# Mutating a minibinder against a mycobacterial phosphopantetheinyl transferase

The surface covered by the binder was mostly β-strand and loop, including a stretch near the target's N-terminus, and mixed hydrophobic side chains with arginines and a few acidic residues. It belongs to a 4'-phosphopantetheinyl transferase superfamily protein from Mycobacterium.

Target sequence: MVGRSGAVRSVGIDAEPHDVLPNGVLDAISLPAERAELSRSMPAGLHWDRILFCAKEATYKAWFPLTERWLGFEDAHITFDADASGMTGRFRSRILIDPSALSGPPLTTLSGRWSVERGLVLTAIVL

Starting 78-residue minibinder: MANQSPAYFDALTRVAFALARKEEESGKPITALIEEVDEDTDRLIFSFIDGDTIKTRSYDVTDEDEVYEAGDEFLEEV

Predicted starting complex, target first:
Amino acid sequence: MVGRSGAVRSVGIDAEPHDVLPNGVLDAISLPAERAELSRSMPAGLHWDRILFCAKEATYKAWFPLTERWLGFEDAHITFDADASGMTGRFRSRILIDPSALSGPPLTTLSGRWSVERGLVLTAIVL
Amino acid sequence: MANQSPAYFDALTRVAFALARKEEESGKPITALIEEVDEDTDRLIFSFIDGDTIKTRSYDVTDEDEVYEAGDEFLEEV
């Protein structure tokens, strides 16, 4: 967890090889709207299927300590923005199920950063 | 809540990315709790949790190599 005591509520991080997902995995971990958005709107030359998976992993890792409840792949809708470099950017995870936490505000949307560098996809949520 | 600058969030994100990279390269899980970034000195104080063990380190957040190397110390005990 990153930040001062009481200043950071949760942290979710993930790192993945920057390479395509195995056949069938994208369909298992994504929503139809996410697939459509990735195919239309994102910088070329990146493996967006892997980046999405990495972001879903970071989302769950930030979510679980605050809720102690399962969050399936279908329970979050993730959208991405890219910075000018096209190799880094932000993402938002919109929670599609009851966003209540054990304490504190509900987790309606989680915000994170992504990066592709030196052969890895990296995602992080700090909340 | 405390007001946090974009530079502060950038530093926290760099720490998170360094730890995620270490987790992937080592194949071992890393859980980190970070207590404080002192904006006047740019020192990050963070703890690693590995099972029942808590380790606390303090690092210069502007030095990505230093934060990356902190992950190595933790992973050597797993």

All structures and binding changes here were computed from modelled interfaces, and none was measured. A script chose the mutations, always in the binder, and each design was built on and compared with the best design so far. The starting design had no reliable pose on the target.

## Design 1: R21Q/E24P/I34L

Arg21 and Glu24 in the binder's first helix and Ile34 in its first strand, all without assignable contacts, were changed together. The calculation disfavored the combination. The pose stayed uncertain, and no single mutation could be blamed.

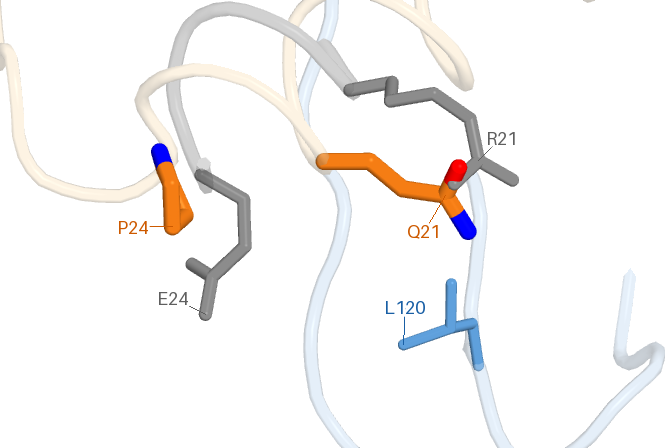
R21Q and E24P near target Leu120, with old side chains gray, new ones orange and target residues blue. These views use one predicted model apiece and draw its polar contacts as dashes; the text follows the consensus of the predictions, so the two can differ.

## Design 2: R21Y/I34M/E35K

Arg21 became aromatic, Ile34 became a flexible methionine, and the charge of Glu35 was reversed, none having known partners. The result was a predicted loss. With no dependable pose, there were no contacts to explain it.

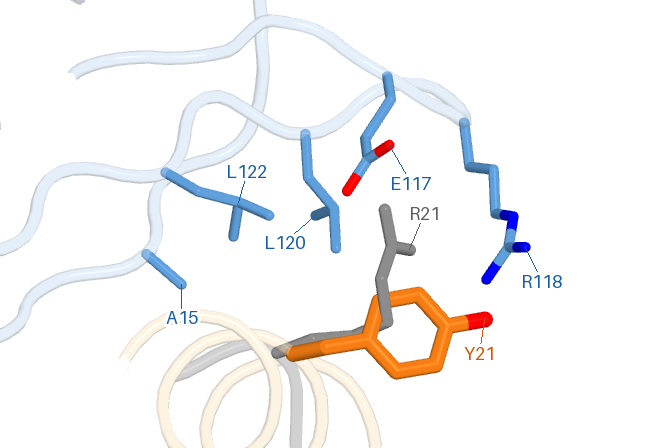
R21Y with target Ala15, Glu117, Arg118, Leu120 and Leu122.

## Design 3: T13E

Thr13 in the first helix, also without defined contacts, became a longer, acidic residue. This was disfavored by the calculation. The binder's placement was still unresolved, leaving the cause open.

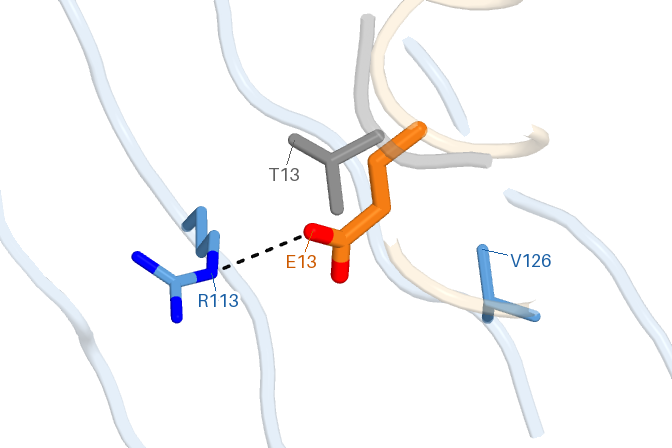
T13E with target Arg113 and Val126.

## Design 4: L33V

Leu33 in the first strand had no established partner and was shortened to valine. Predicted binding was essentially unchanged, so the starting design was retained. Val33 made no consistent contact with the target.

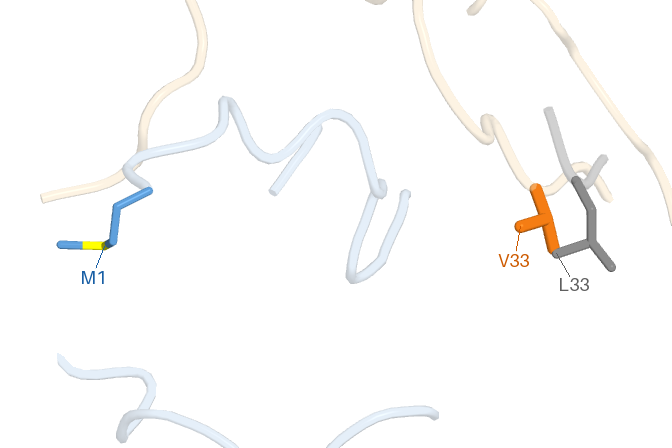
L33V with target Met1.

## Design 5: E24D

Glu24, its contacts unknown, was shortened by a methylene group while keeping its charge. A predicted loss followed. The model again settled on no pose, so it offered no structural reason.

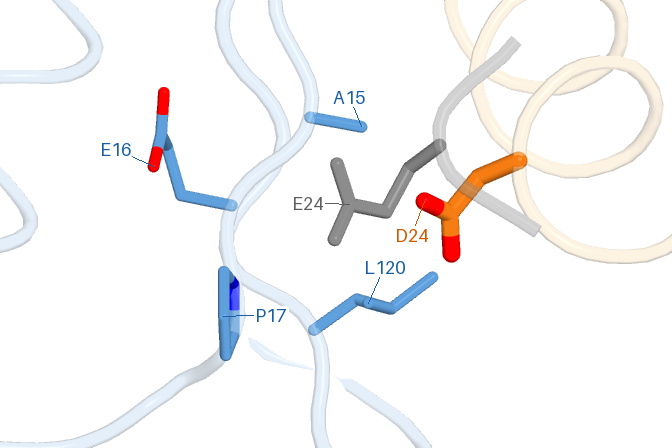
E24D with target Ala15, Glu16, Pro17 and Leu120.

## Design 6: F17L

Phe17, midway along the first helix and without assignable contacts, became leucine. The calculation strongly favored this, making it the best design so far. The binder now had a defined pose, with Leu17 resting against target Arg113, Leu122, Thr123 and Ala124. A smaller, branched side chain probably let the helix lie against these strands where a rigid ring fitted poorly.

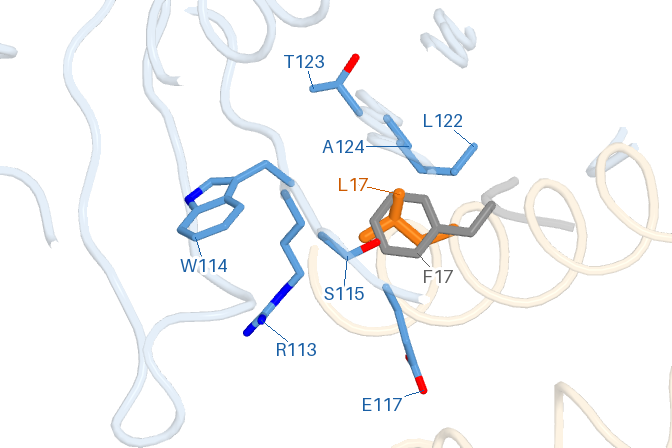
F17L with target Arg113, Leu122, Thr123, Ala124 and their neighbors.

## Design 7: D42E

Asp42 in the second strand, which had no lasting target contact, was lengthened to glutamate. This gave a predicted gain and was carried forward. Glu42 hydrogen-bonded to the backbone of target Ala7, plausibly thanks to its extra reach. Binder Ile34 also met target Val8, while binder Tyr8 left target Ala7.

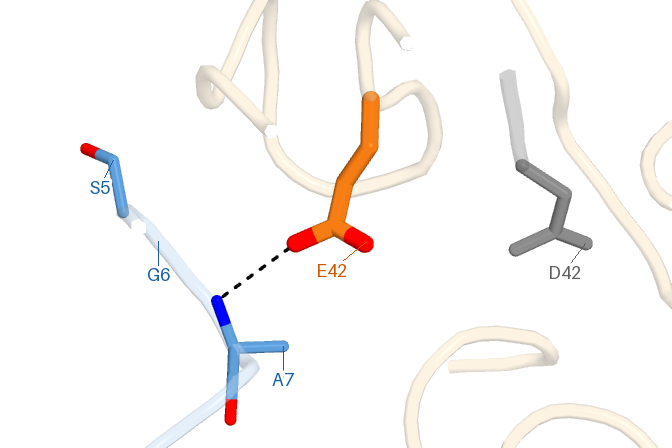
D42E with target Ser5, Gly6 and Ala7.

## Design 8: T31K

Thr31 in the first strand, not steadily touching the target, became lysine. The predicted loss was large, and the pose became uncertain. No lost side-chain contact explained this, though β-branched threonine may have helped hold the strand in shape.

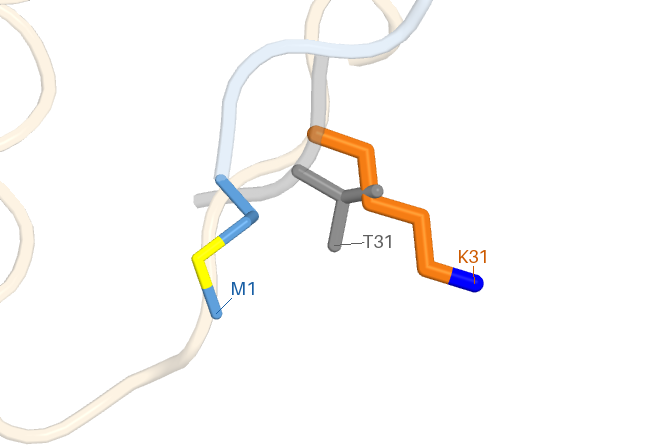
T31K with target Met1.

## Design 9: I34T

Ile34, which lay against target Val8, became threonine. The calculation strongly disfavored the change, and no reliable pose remained. Threonine keeps the β-branch but is smaller and polar, suggesting that isoleucine's hydrophobic bulk mattered here.

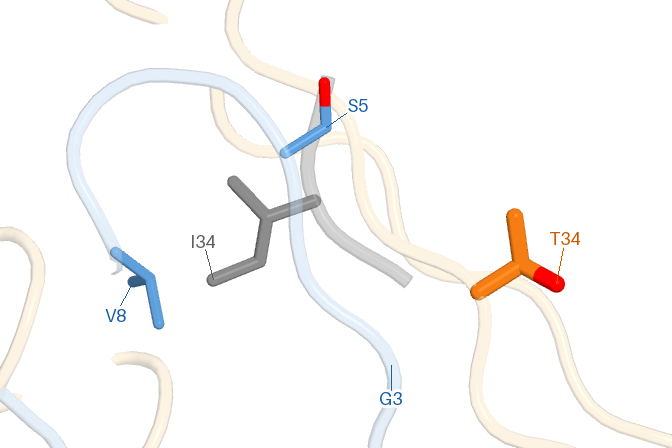
I34T laid onto the earlier pose, with target Gly3, Ser5 and Val8.

## Design 10: E73A

Glu73 in the second helix had no persistent target contact and was cut back to alanine. A large predicted gain made this the best design so far.

Ala73 made no steady contact either, but the pose shifted. Binder Ala20 came against target Ile13 and Asp14, and binder Arg21 against target Arg118. Binder Phe9 left target Val8 and Leu127, and binder Asp10 lost its salt bridge to target Arg113. The effect was presumably indirect, perhaps through alanine stabilizing the helix or changing how it sat within the binder.

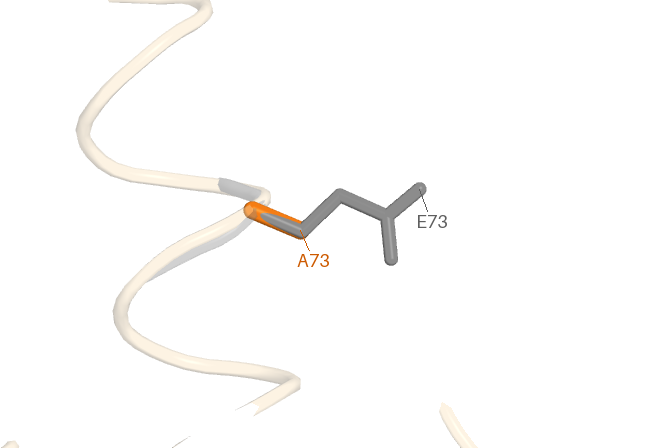
E73A, with no target residue close enough to be drawn.

## Design 11: A32E

Ala32 in the first strand, which sat against target Val11, became glutamate. This brought a large predicted loss.

The pose moved, and Glu32 only grazed target Met1. Binder Ala20 lost target Asp14, and binder Arg21 lost target Arg118 and Leu120. In exchange, binder Phe9 reached target Leu127, and binder Asp10 formed salt bridges with target Arg90 and Arg113. A larger, charged side chain probably could not occupy alanine's place against the valine.

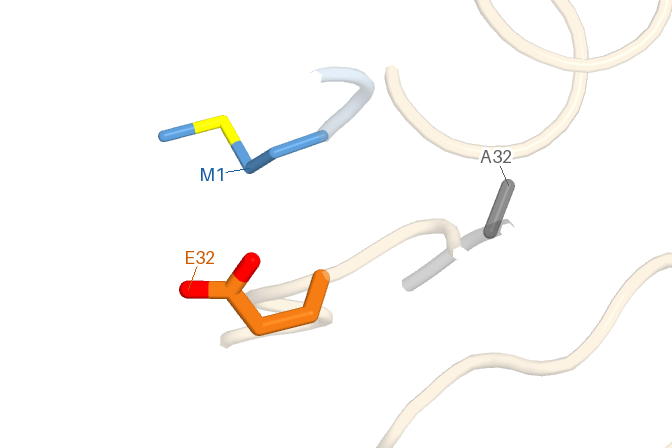
A32E with target Met1.

## Design 12: F9N/I30V/A32E

Binder Phe9, Ile30 and Ala32 had touched target Val126, Ile13 and Val11, respectively. Changing all three was strongly disfavored by the calculation.

Asn9 stayed against target Val126, but Val30 and Glu32 had no steady partners. The pose shifted, with the same losses at binder Ala20 and Arg21 and the same Asp10 salt bridges as in design 11, and binder Gln4 hydrogen-bonded to the backbone of target Ala7. A32E alone had caused a large predicted loss, so the other mutations could not be judged.

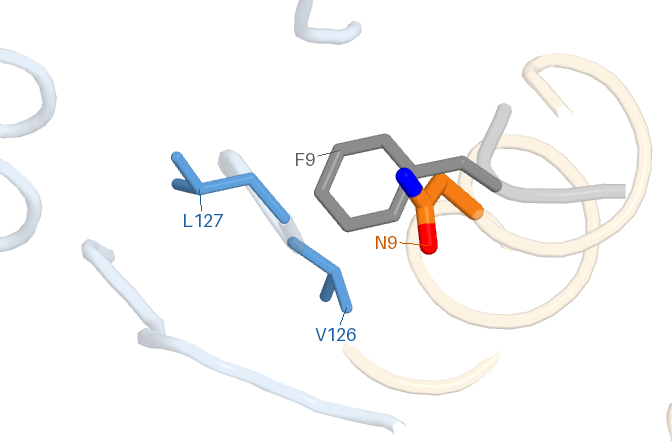
F9N with target Val126 and Leu127.

## Design 13: F9H/T13V/E36P

Binder Phe9 had touched target Val126, Thr13 had lain against target Arg113, and Glu36 had made backbone hydrogen bonds with target Gly6 and Ala7. The calculation favored the triple mutant, which became the best design so far.

His9 kept the Val126 contact, and Val13 touched both Arg113 and Val126 on the target. Pro36, lacking a backbone NH, nestled against target Gly6 and Ala7 in place of the hydrogen bonds. Extra nonpolar contact may have helped, but no mutation could be credited separately.

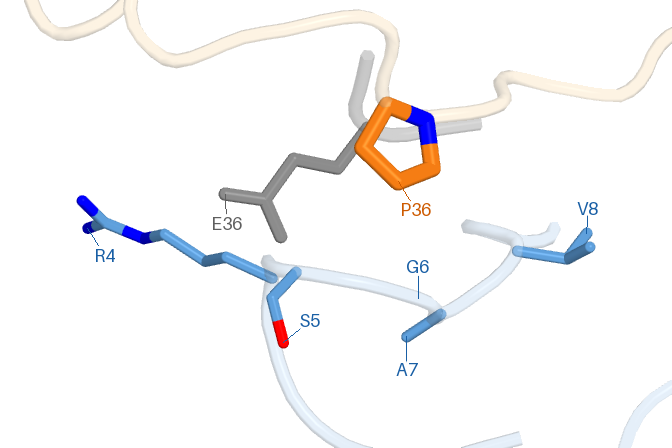
E36P with target Arg4, Ser5, Gly6, Ala7 and Val8.

## Design 14: A32W

Ala32, still against target Val11, became tryptophan. The outcome was a predicted loss, although Trp32 kept that contact. Since glutamate had also been disfavored here, the position probably had little room for a large side chain, whether charged or aromatic.

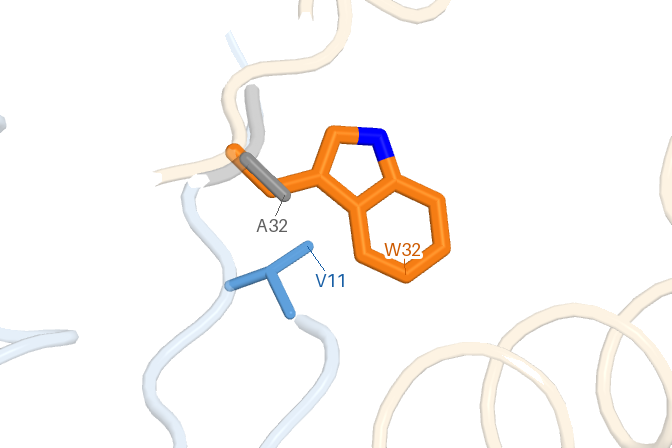
A32W with target Val11.

## Design 15: D10E

Asp10 in the first helix, now without a regular partner, was extended to glutamate. The calculation was indifferent, and the mutation was not kept. Glu10 formed a salt bridge with target Arg113, but exposed ion pairs compete with water and often add little.

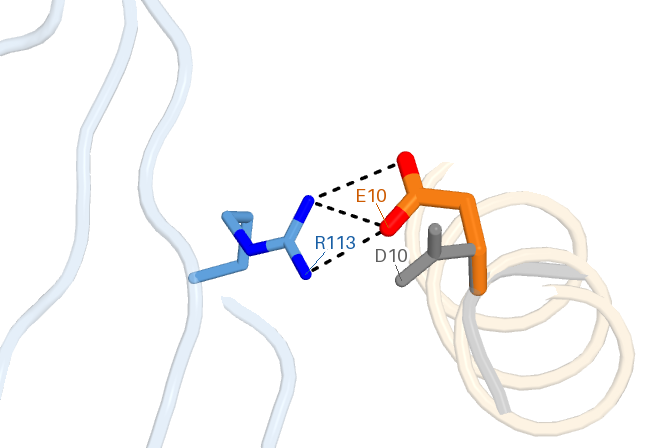
D10E with target Arg113.

## Design 16: L19M

Leu19 in the first helix, which only brushed target Ile13, became methionine. There was no clear predicted gain or loss, so leucine stayed. Met19 made the same marginal contact, suggesting a peripheral position, and binder Leu33 came against target Ser10.

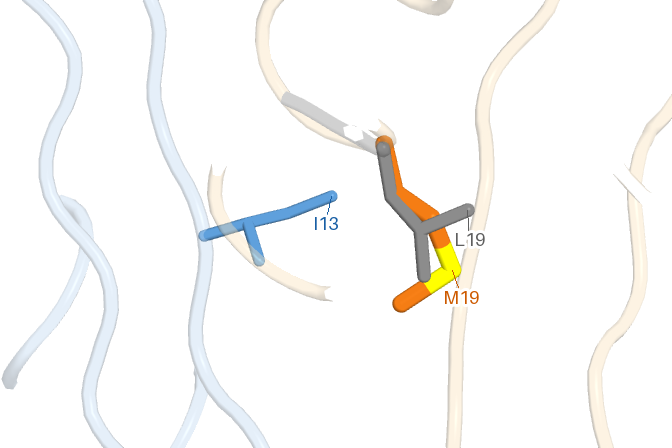
L19M with target Ile13.

## Design 17: E64P

Glu64 in the second helix, with no stable target contact, became proline. Predicted binding held level, and the mutation was dropped. Pro64 did not engage the target either, and proline was probably tolerated because the position lies near the start of the helix.

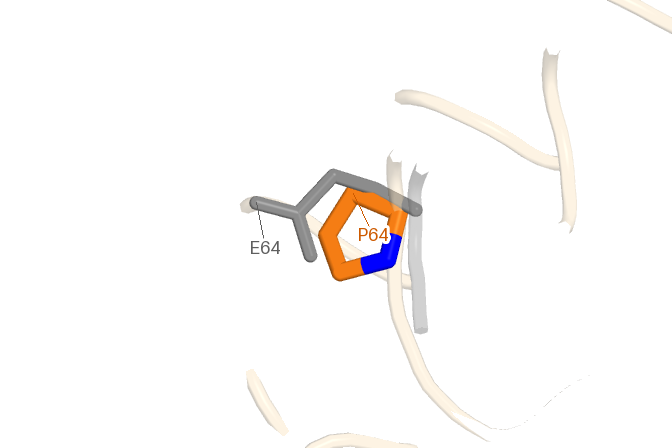
E64P, with no target residue close enough to be drawn.

## Design 18: K55F

Lys55 in the third strand, also off the interface, became phenylalanine. The calculation showed no real preference, so lysine was retained. The ring found no target surface to cover, which likely explains the lack of effect.

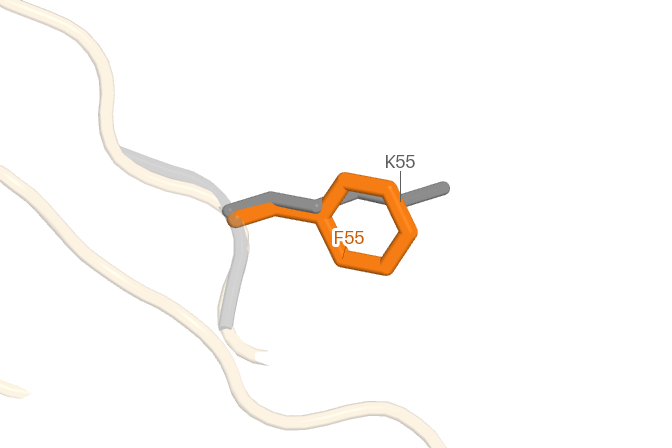
K55F, with no target residue close enough to be drawn.

## The best design and what the predictions favor

Design 13 was the best overall, carrying F9H/T13V/F17L/E36P/D42E/E73A. It had a confidently modelled interface and a large predicted gain over the start.

Final sequence: MANQSPAYHDALVRVALALARKEEESGKPITALIEPVDEDTERLIFSFIDGDTIKTRSYDVTDEDEVYEAGDAFLEEV

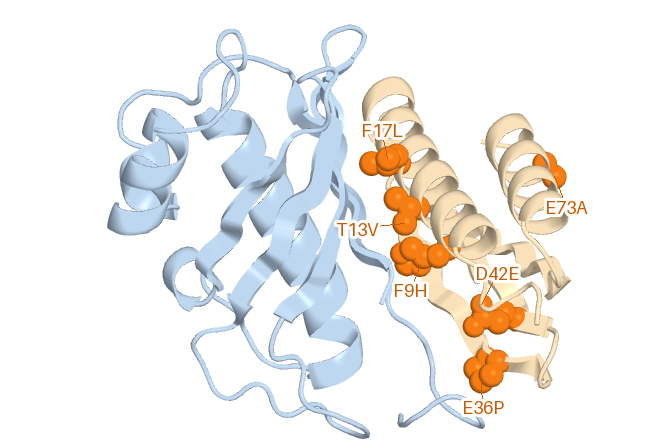
The final complex, with the target pale blue, the binder pale orange and the side chains that differ from the start as orange spheres.

The predictions favored a helix presenting compact, mostly nonpolar side chains to the target's strands. Leucine at binder position 17, covering target Leu122, Thr123 and Ala124, was the clearest preference. Binder His9, Leu12 and Val13 gathered around target Val126, and Ala20 met target Ile13 and Asp14. Binder Arg21 hydrogen-bonded to the backbone of target Glu117 and lay along target Arg118, Leu120 and Leu122, while Glu24 touched target Ala15 and Leu120. Like charges remained close between binder Arg21 and target Arg118, and between binder Glu23 and target Asp14.

The binder's first strand supplied most of the remaining interface. Ile30 met target Ile13, Leu33 met target Val8, and Pro36 met target Gly6 and Ala7. The calculation preferred small alanine at 32, against target Val11, and hydrophobic isoleucine at 34, which touched target Arg9 and Val11 and paired backbones with Arg9. It also preferred glutamate to aspartate at binder position 42, which ended in a salt bridge with target Arg9. Away from the interface, it favored alanine at 73.

The predictions argued against phenylalanine at binder position 17, lysine at 31, large residues at 32 and threonine at 34, and, before any pose was defined, against glutamate at 13 and aspartate at 24. An added salt bridge to target Arg113 brought no predicted benefit, so the modelled preference appeared to be for close shape fit along the helix and strand.